# Tuning a helical minibinder against bacterial translation initiation factor IF-1

Target, bacterial IF-1: MRKPRRSSGGGSRGKGRPPREREERAPKEDVIEIDGVVAETLPNAMFRVEIEGGHKVLAHISGKMRMNFIRILPGDAVKVELSPYDLTRGRITSRYK

Starting binder, 90 residues: PSPREEAMIAYREIMKRFIRRIRELKAMGLSEEEIKRRLEELRKEFAKIVGREFPKGFSEEELNFAKFALKILAERAKKRMIKEVREAQQ

The two are predicted to dock like this:
Amino acid sequence: MRKPRRSSGGGSRGKGRPPREREERAPKEDVIEIDGVVAETLPNAMFRVEIEGGHKVLAHISGKMRMNFIRILPGDAVKVELSPYDLTRGRITSRYK
Amino acid sequence: PSPREEAMIAYREIMKRFIRRIRELKAMGLSEEEIKRRLEELRKEFAKIVGREFPKGFSEEELNFAKFALKILAERAKKRMIKEVREAQQ
């Protein structure tokens, strides 16, 4: 099942492109890495992070940080990864001192 | 689909085009002056597209994020391309 048929506007078959679905994105060359400061904590390990210009991004911590029990508090400086294709949500990948 | 969902789909396509245009500029062997000028022109062109095409589906804050993304991508490309030009001239 290559494409979740949502796009199942097609239905049968067959737009059968070779599905070389990249099992994984290449090195995140398209990812935007931005420094920010945590403005507030939200439920479910989500955070509002303020970046340059007063912009705010809703972000979750990375699975690695969660597994290592990294705590994120308002005022913490963090690095956030954003996809250029969806900038309304980010992923916190590290906490600076 | 909701207006927001439609806006996100259109945004994704516009950003794919923007990134493709940057890759095309990288392939042209431009001078440092042309890199600066063409990337700024490209950023402005796409900022107008974003401002025109999305007011119905995005909040003002989201429109500002989209324009911010264009700025960040253009600046990152500019720094890389200028570094390559300078290294080739050294």
């Amino acid at each position: 099942m290559r494409k979740p048929r949502r796009s199942s506007g097609g239905g049968s078959r067959g737009k059968g492109r070779p599905p070389r679905e990249r099992e994984e994105r290449a090195p995140k060359e398209d990812v935007i890495e931005i420094d920010g400061v945590v403005a507030e904590t939200l439920p479910n390990a989500m955070f509002r992070v303020e970046i340059e210009g007063g912009h705010k991004v809703l972000a979750h911590i990375s699975g690695k940080m969660r597994m290592n029990f990294i705590r994120i508090l308002p005022g913490d400086a963090v690095k956030v990864e954003l996809s250029p294709y969806d900038l309304t949500r980010g992923r916190i990948t590290s906490r600076y001192k | 689909p909701s207006p927001r969902e439609e806006a996100m789909i259109a945004y994704r396509e516009i950003m794919k085009r923007f990134i493709r245009r940057i890759r095309e500029l990288k392939a042209m062997g431009l001078s440092e002056e042309e890199i600066k000028r063409r990337l700024e022109e490209l950023r402005k062109e796409f900022a107008k597209i974003v401002g025109r095409e999305f007011p119905k589906g995005f909040s003002e804050e989201e429109l500002n994020f989209a324009k911010f993304a264009l700025k960040i991508l253009a600046e990152r490309a500019k720094k890389r391309m200028i570094k390559e030009v300078r290294e080739a001239q050294q």

The site on IF-1 combines hydrophobic strand residues (I32, I34, I51, L82) with H55, a loop running from P84 to T88, and a charged helical turn made of K28, E29 and D30. In the starting design, binder helix 1 lies against target P84 and Y85, while helix 3 crosses the strands. Both helices also reach the charged turn.

All structures here are computed, and the effect of each mutation is inferred from how a prediction rates the interface, with nothing measured. Each step is compared with the reference, meaning the best design up to that point.

## The edges and middle of the site

Step 1 puts E61Q into binder helix 3, and the modelled interface is essentially unchanged. E61 has no stable contact with IF-1, and the glutamine only grazes target H55. Binder I19 also picks up target D30, but removing the charge at 61 seems to achieve little, so the starting design remains the reference.

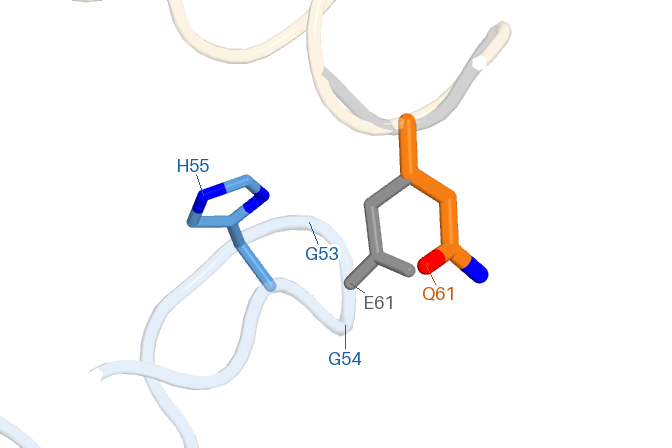
E61Q near target G53, G54 and H55, with the old binder laid onto the new pose, the old side chain in gray, the new one in orange and target residues in blue. Each close-up shows one of several predicted models, with close polar atoms joined by dashes; some don't hold up in repeat predictions, and the text doesn't count them.

With R12L in helix 1, step 2 sees the modelled interface deteriorate. The arginine rests against target Y85, a good partner for a long, positively charged side chain. The leucine variant cannot be placed reliably on the target, so there are no new contacts to interpret, and it is dropped.

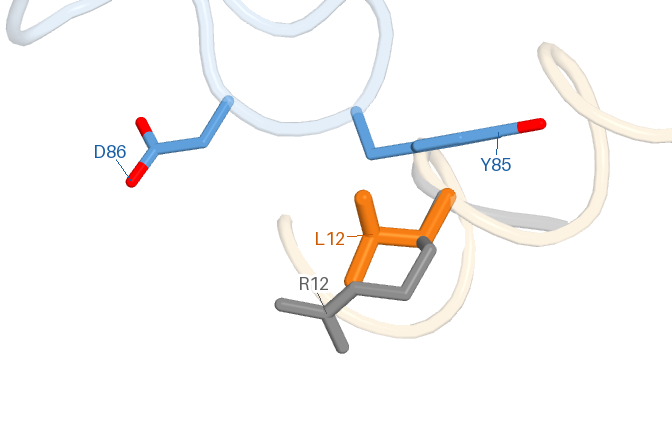
R12L beside target Y85 and D86, with the variant laid onto the earlier design's pose.

Step 3, L73F in helix 3, leaves the modelled interface about level. The leucine touches target I32, and the larger ring reaches D30 and P84 as well. Binder M15 also gains target P84, and binder R76 gains E33. The wider contact brings no clear benefit, and L73 stays.

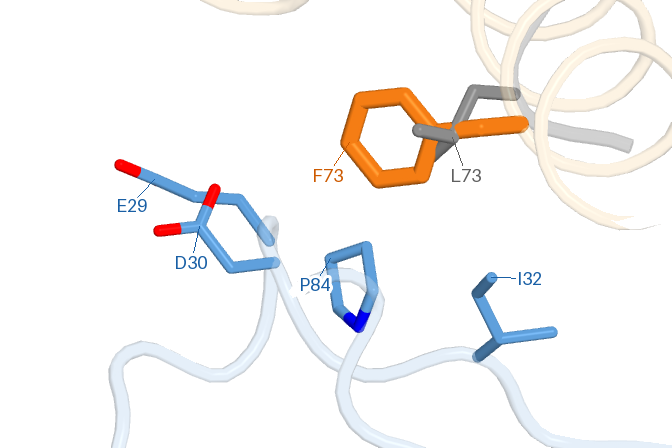
L73F with target E29, D30, I32 and P84.

## Helix 3, from target H55 to the charged turn

In step 4 the mutation is E61V, and the modelled interface improves. Valine settles against target H55, where glutamate has no lasting partner. Elsewhere, binder M8, M15 and F65 gain target T88, P84 and L82 respectively, while binder F68 leaves H55. Since glutamine also removes the charge but makes little difference, the benefit probably comes from valine's compact hydrophobic surface. This variant becomes the reference.

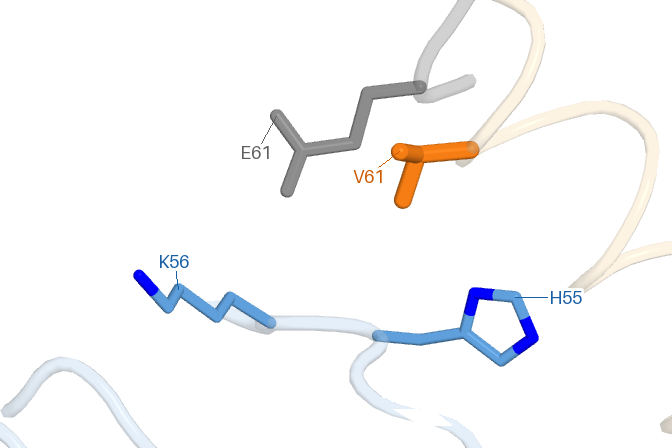
E61V beside target H55 and K56.

Step 5 tries R76P, further along helix 3, and the modelled interface deteriorates sharply. The arginine donates a hydrogen bond to the backbone of target V31, whereas the proline variant has no dependable placement. Proline cannot donate that bond and tends to disrupt helices, and either could explain the result. It is discarded.

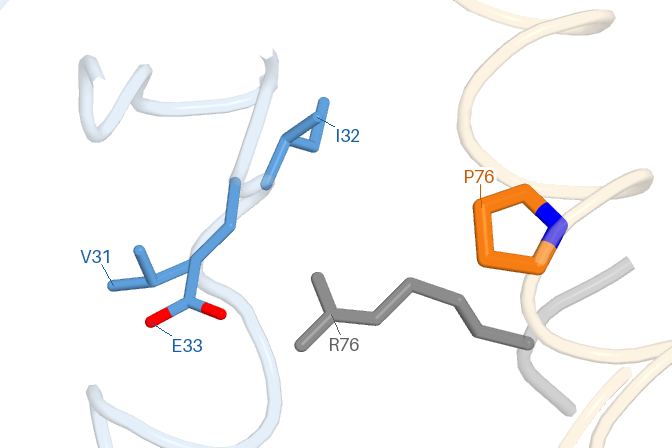
R76P with target V31, I32 and E33.

F65I, in step 6, makes the modelled interface deteriorate. The helix 3 phenylalanine lies against target H55, L82 and L87, and isoleucine no longer reaches L82. Helix 1 suffers too: binder M15 and I19 lose target P84, and binder R23 loses its salt bridge to D30. The large ring may help seat both helices, and it is retained.

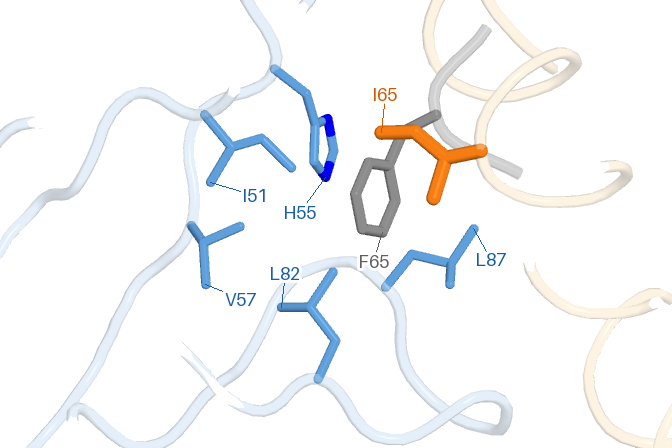
F65I among target I51, H55, V57, L82 and L87.

Step 7 tries R76K, and the modelled interface improves greatly. Lysine keeps the hydrogen bond to the backbone of target V31, adds one to the backbone of K28, and lies against E29. Binder L73 gains target D30, while binder M8 loses D86. The flexible chain and small charged tip plausibly fit among these backbone carbonyls better than arginine's broad, flat end does. The reference is now E61V+R76K.

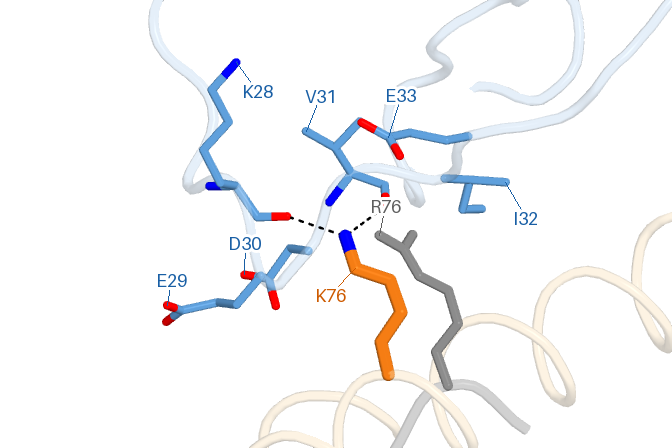
R76K with target K28, E29, D30, V31, I32 and E33.

## Opposite target D30 and the strands

Step 8 places R23V in helix 1, and the modelled interface deteriorates badly. The arginine forms a salt bridge with target D30, while the short, uncharged valine finds no consistent partner. Losing that charge pair is the likely cause, and R23 stays.

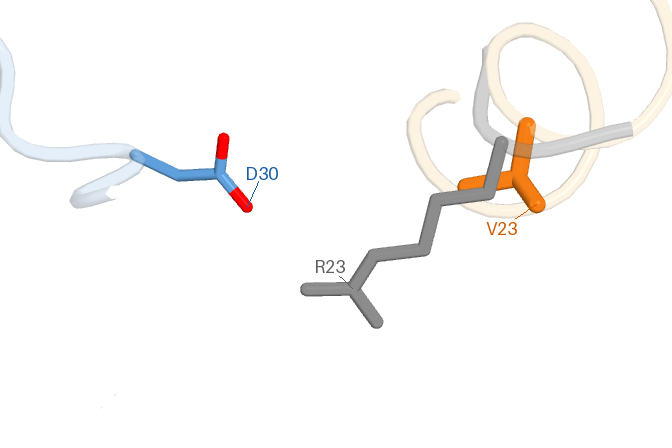
R23V opposite target D30.

For E62G in helix 3, step 9, the result is a large deterioration of the modelled interface. The glutamate only brushes target H55 and L87, and glycine retains just a faint touch on L87. Binder F68 gains target E52, while F58, in a binder loop, loses L87. Such light contacts hardly account for the size of the effect, so glycine may be loosening the helix. The mutation is dropped.

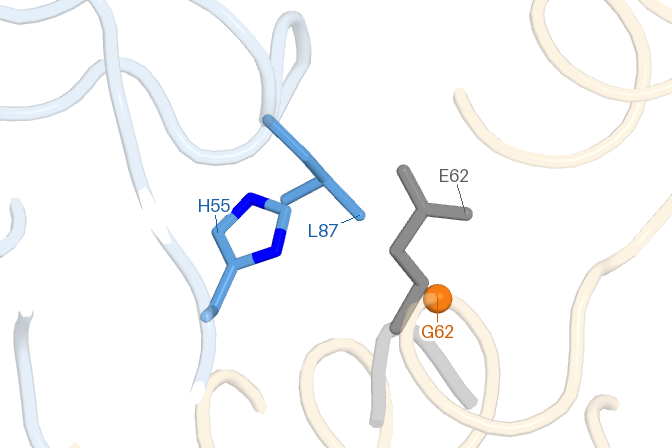
E62G near target H55 and L87.

The mutation in step 10 is F68K, in helix 3, and it improves the modelled interface. Both side chains rest on target I34, so the contacts do not explain the gain. One possibility is that lysine's carbon chain supplies enough packing while its charge suits the nearby acidic E52 of the target, although no salt bridge appears. The reference becomes E61V+F68K+R76K.

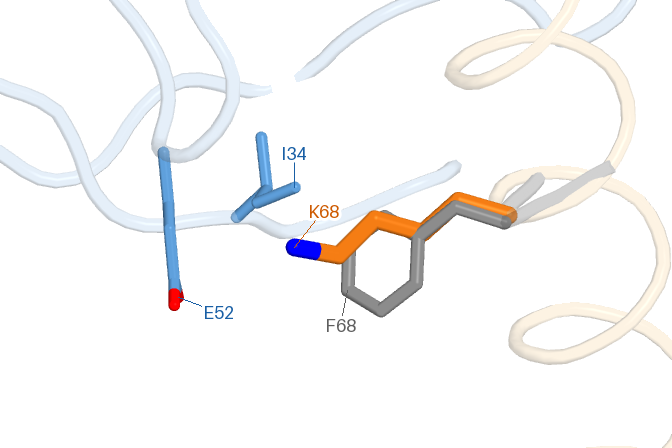
F68K with target I34 and E52.

Step 11 introduces F65E, and the modelled interface deteriorates severely. In this reference, binder F65 spans target I34, I51, H55, L82 and L87, of which glutamate keeps only H55. Binder M8, V61 and K68 also lose target T88, G54 and I34 respectively. Taken with F65I, this suggests that the mostly hydrophobic patch needs both bulk and a nonpolar surface. F65 is kept.

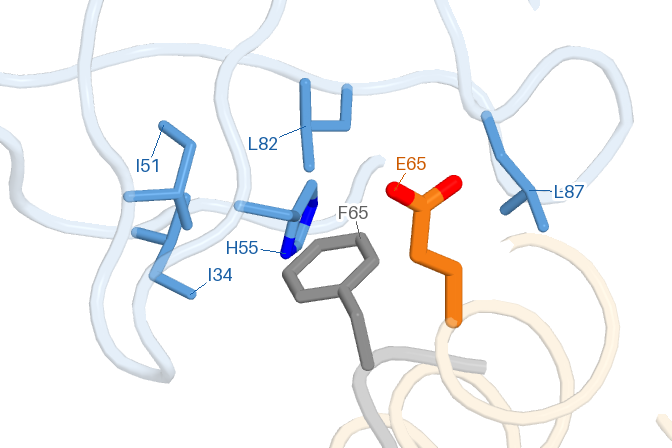
F65E among target I34, I51, H55, L82 and L87.

## Around target P84 and Y85

After K16V in helix 1, step 12, the modelled interface holds about steady. Lysine and valine both lean on target Y85, so this contact apparently needs neither the length nor the charge. With no clear gain, the reference keeps K16.

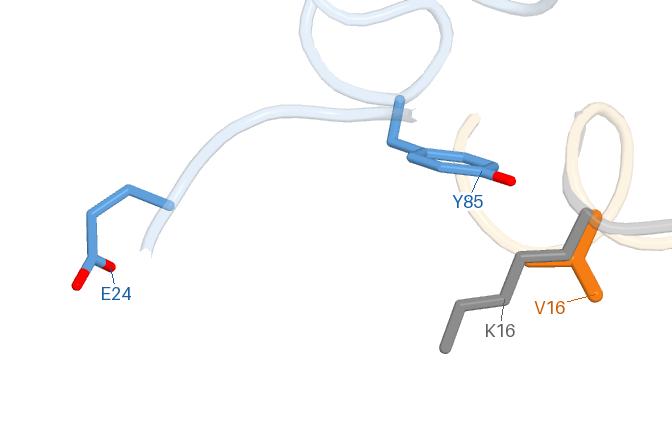
K16V with target E24 and Y85.

Step 13 changes the neighbouring residue, M15L, and the modelled interface deteriorates steeply. Methionine covers target P84 and Y85, but leucine holds only P84. A new hydrogen bond from binder R12 to the backbone of Y85 does not compensate. The substitution looks conservative, yet an unbranched, flexible chain may follow the two rings in a way that leucine cannot. M15 stays.

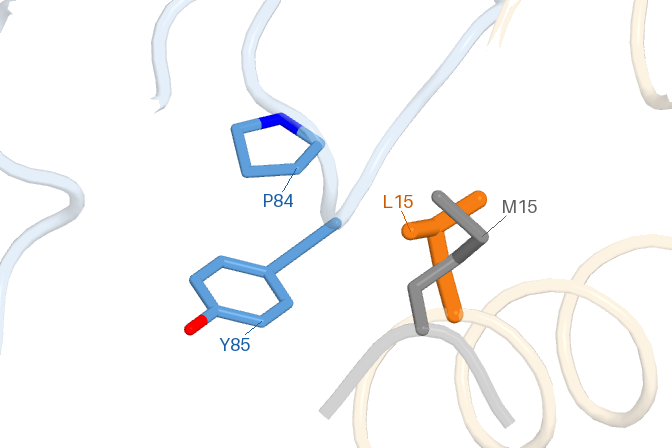
M15L against target P84 and Y85.

Step 14 applies L73F to the current reference, and the modelled interface deteriorates heavily. Leucine now touches target D30 and I32, and phenylalanine adds P84, but binder M8 loses target T88 and binder I19 loses D30. The same mutation is neutral in the starting design, so the E61V+F68K+R76K background may leave less room for the ring, though no single mutation can be held responsible. Leucine is retained.

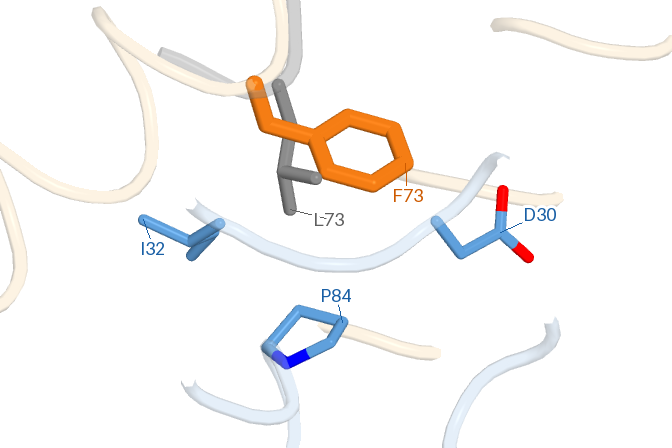
L73F with target D30, I32 and P84.

## Charged side chains around the rim

R80E, toward the end of helix 3, causes the modelled interface to deteriorate in step 15. The arginine lies against target E29, whereas glutamate makes no persistent contact. An acid is probably repelled by target E29 and D30, and the mutation is set aside.

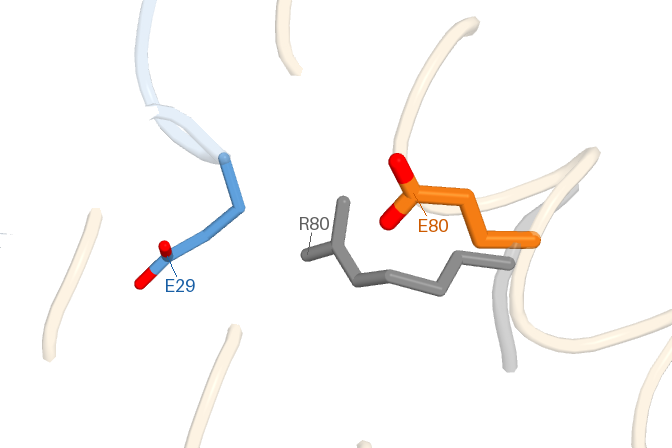
R80E opposite target E29.

Step 16 is E62D, under which the modelled interface deteriorates. Both acids just skim target H55 and L87, so the contacts offer no explanation. Aspartate, like glycine, favors helices less than glutamate does, which would fit both results at this binder position. E62 remains.

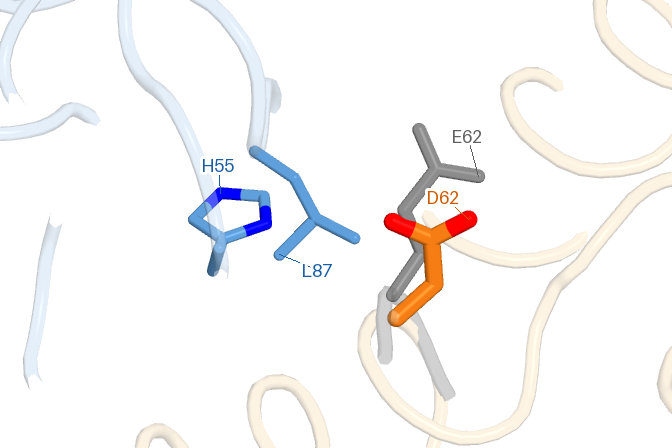
E62D near target H55 and L87.

When step 17 introduces K76H, the modelled interface deteriorates. Lysine's hydrogen bonds to the backbone of target K28 and V31, along with its contact with E29, give way to a glancing touch on V31. Histidine is shorter, stiffer and mostly uncharged, so it probably cannot engage the same carbonyls. The reference keeps K76.

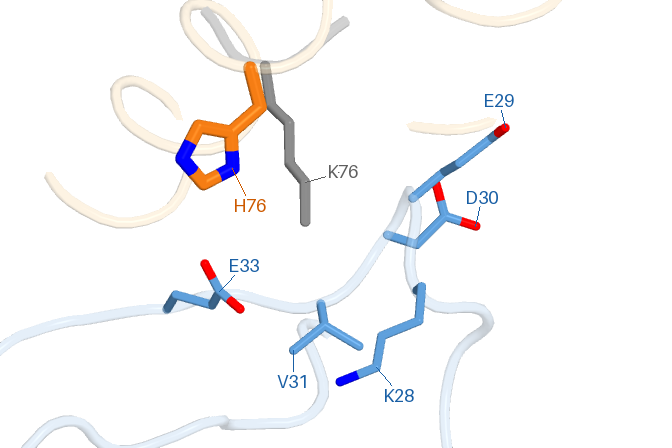
K76H with target K28, E29, D30, V31 and E33.

Step 18 tests R12L in the current reference, and the modelled interface deteriorates, as it does in step 2. This time leucine can be placed, and it sits on target Y85 just as arginine does. The contacts leave the loss unexplained, though arginine's charge may be useful near the aromatic ring and acidic target D86. R12 is kept.

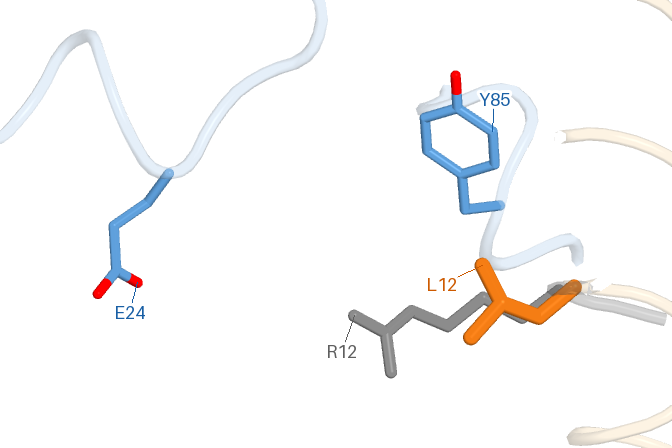
R12L with target E24 and Y85.

## The interface as a whole

The best design of the series is E61V+F68K+R76K. Its modelled interface is greatly improved over the start and is predicted with confidence.

Its sequence: PSPREEAMIAYREIMKRFIRRIRELKAMGLSEEEIKRRLEELRKEFAKIVGREFPKGFSEVELNFAKKALKILAEKAKKRMIKEVREAQQ

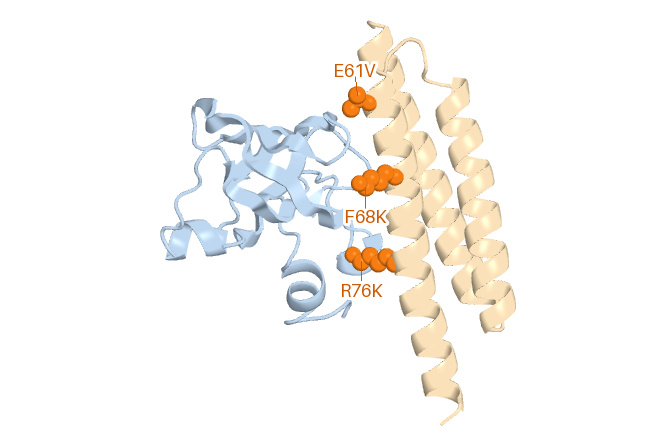
The whole final complex, with the target in pale blue, the binder in pale orange and the side chains that differ from the start as orange spheres.

On binder helix 3, the predictions favor a large aromatic residue at 65 to cover the target's hydrophobic patch, a small hydrophobic one such as valine at 61 against target G54 and H55, and lysine over phenylalanine at 68. Binder I72, which is not varied here, and L73 cover target I32. At the target's charged turn, positive binder side chains are preferred: lysine at 76 for the backbone hydrogen bonds, arginine at 23 for the D30 salt bridge, and arginine at 80 beside E29.

Against the target's P84 and Y85 loop, the predictions favor methionine at binder position 15 and arginine at 12, while 16 accepts either lysine or valine. Binder Y11, also untested, supplies a hydrogen bond to the backbone of P84.

For predicted binding, avoid acids at binder positions 65 and 80, isoleucine at 65, valine at 23, proline or histidine at 76, and poor helix formers at 62. Leucine is a poor substitute at 12 and 15, and phenylalanine at 73 is neutral at best, even though it touches more of the target.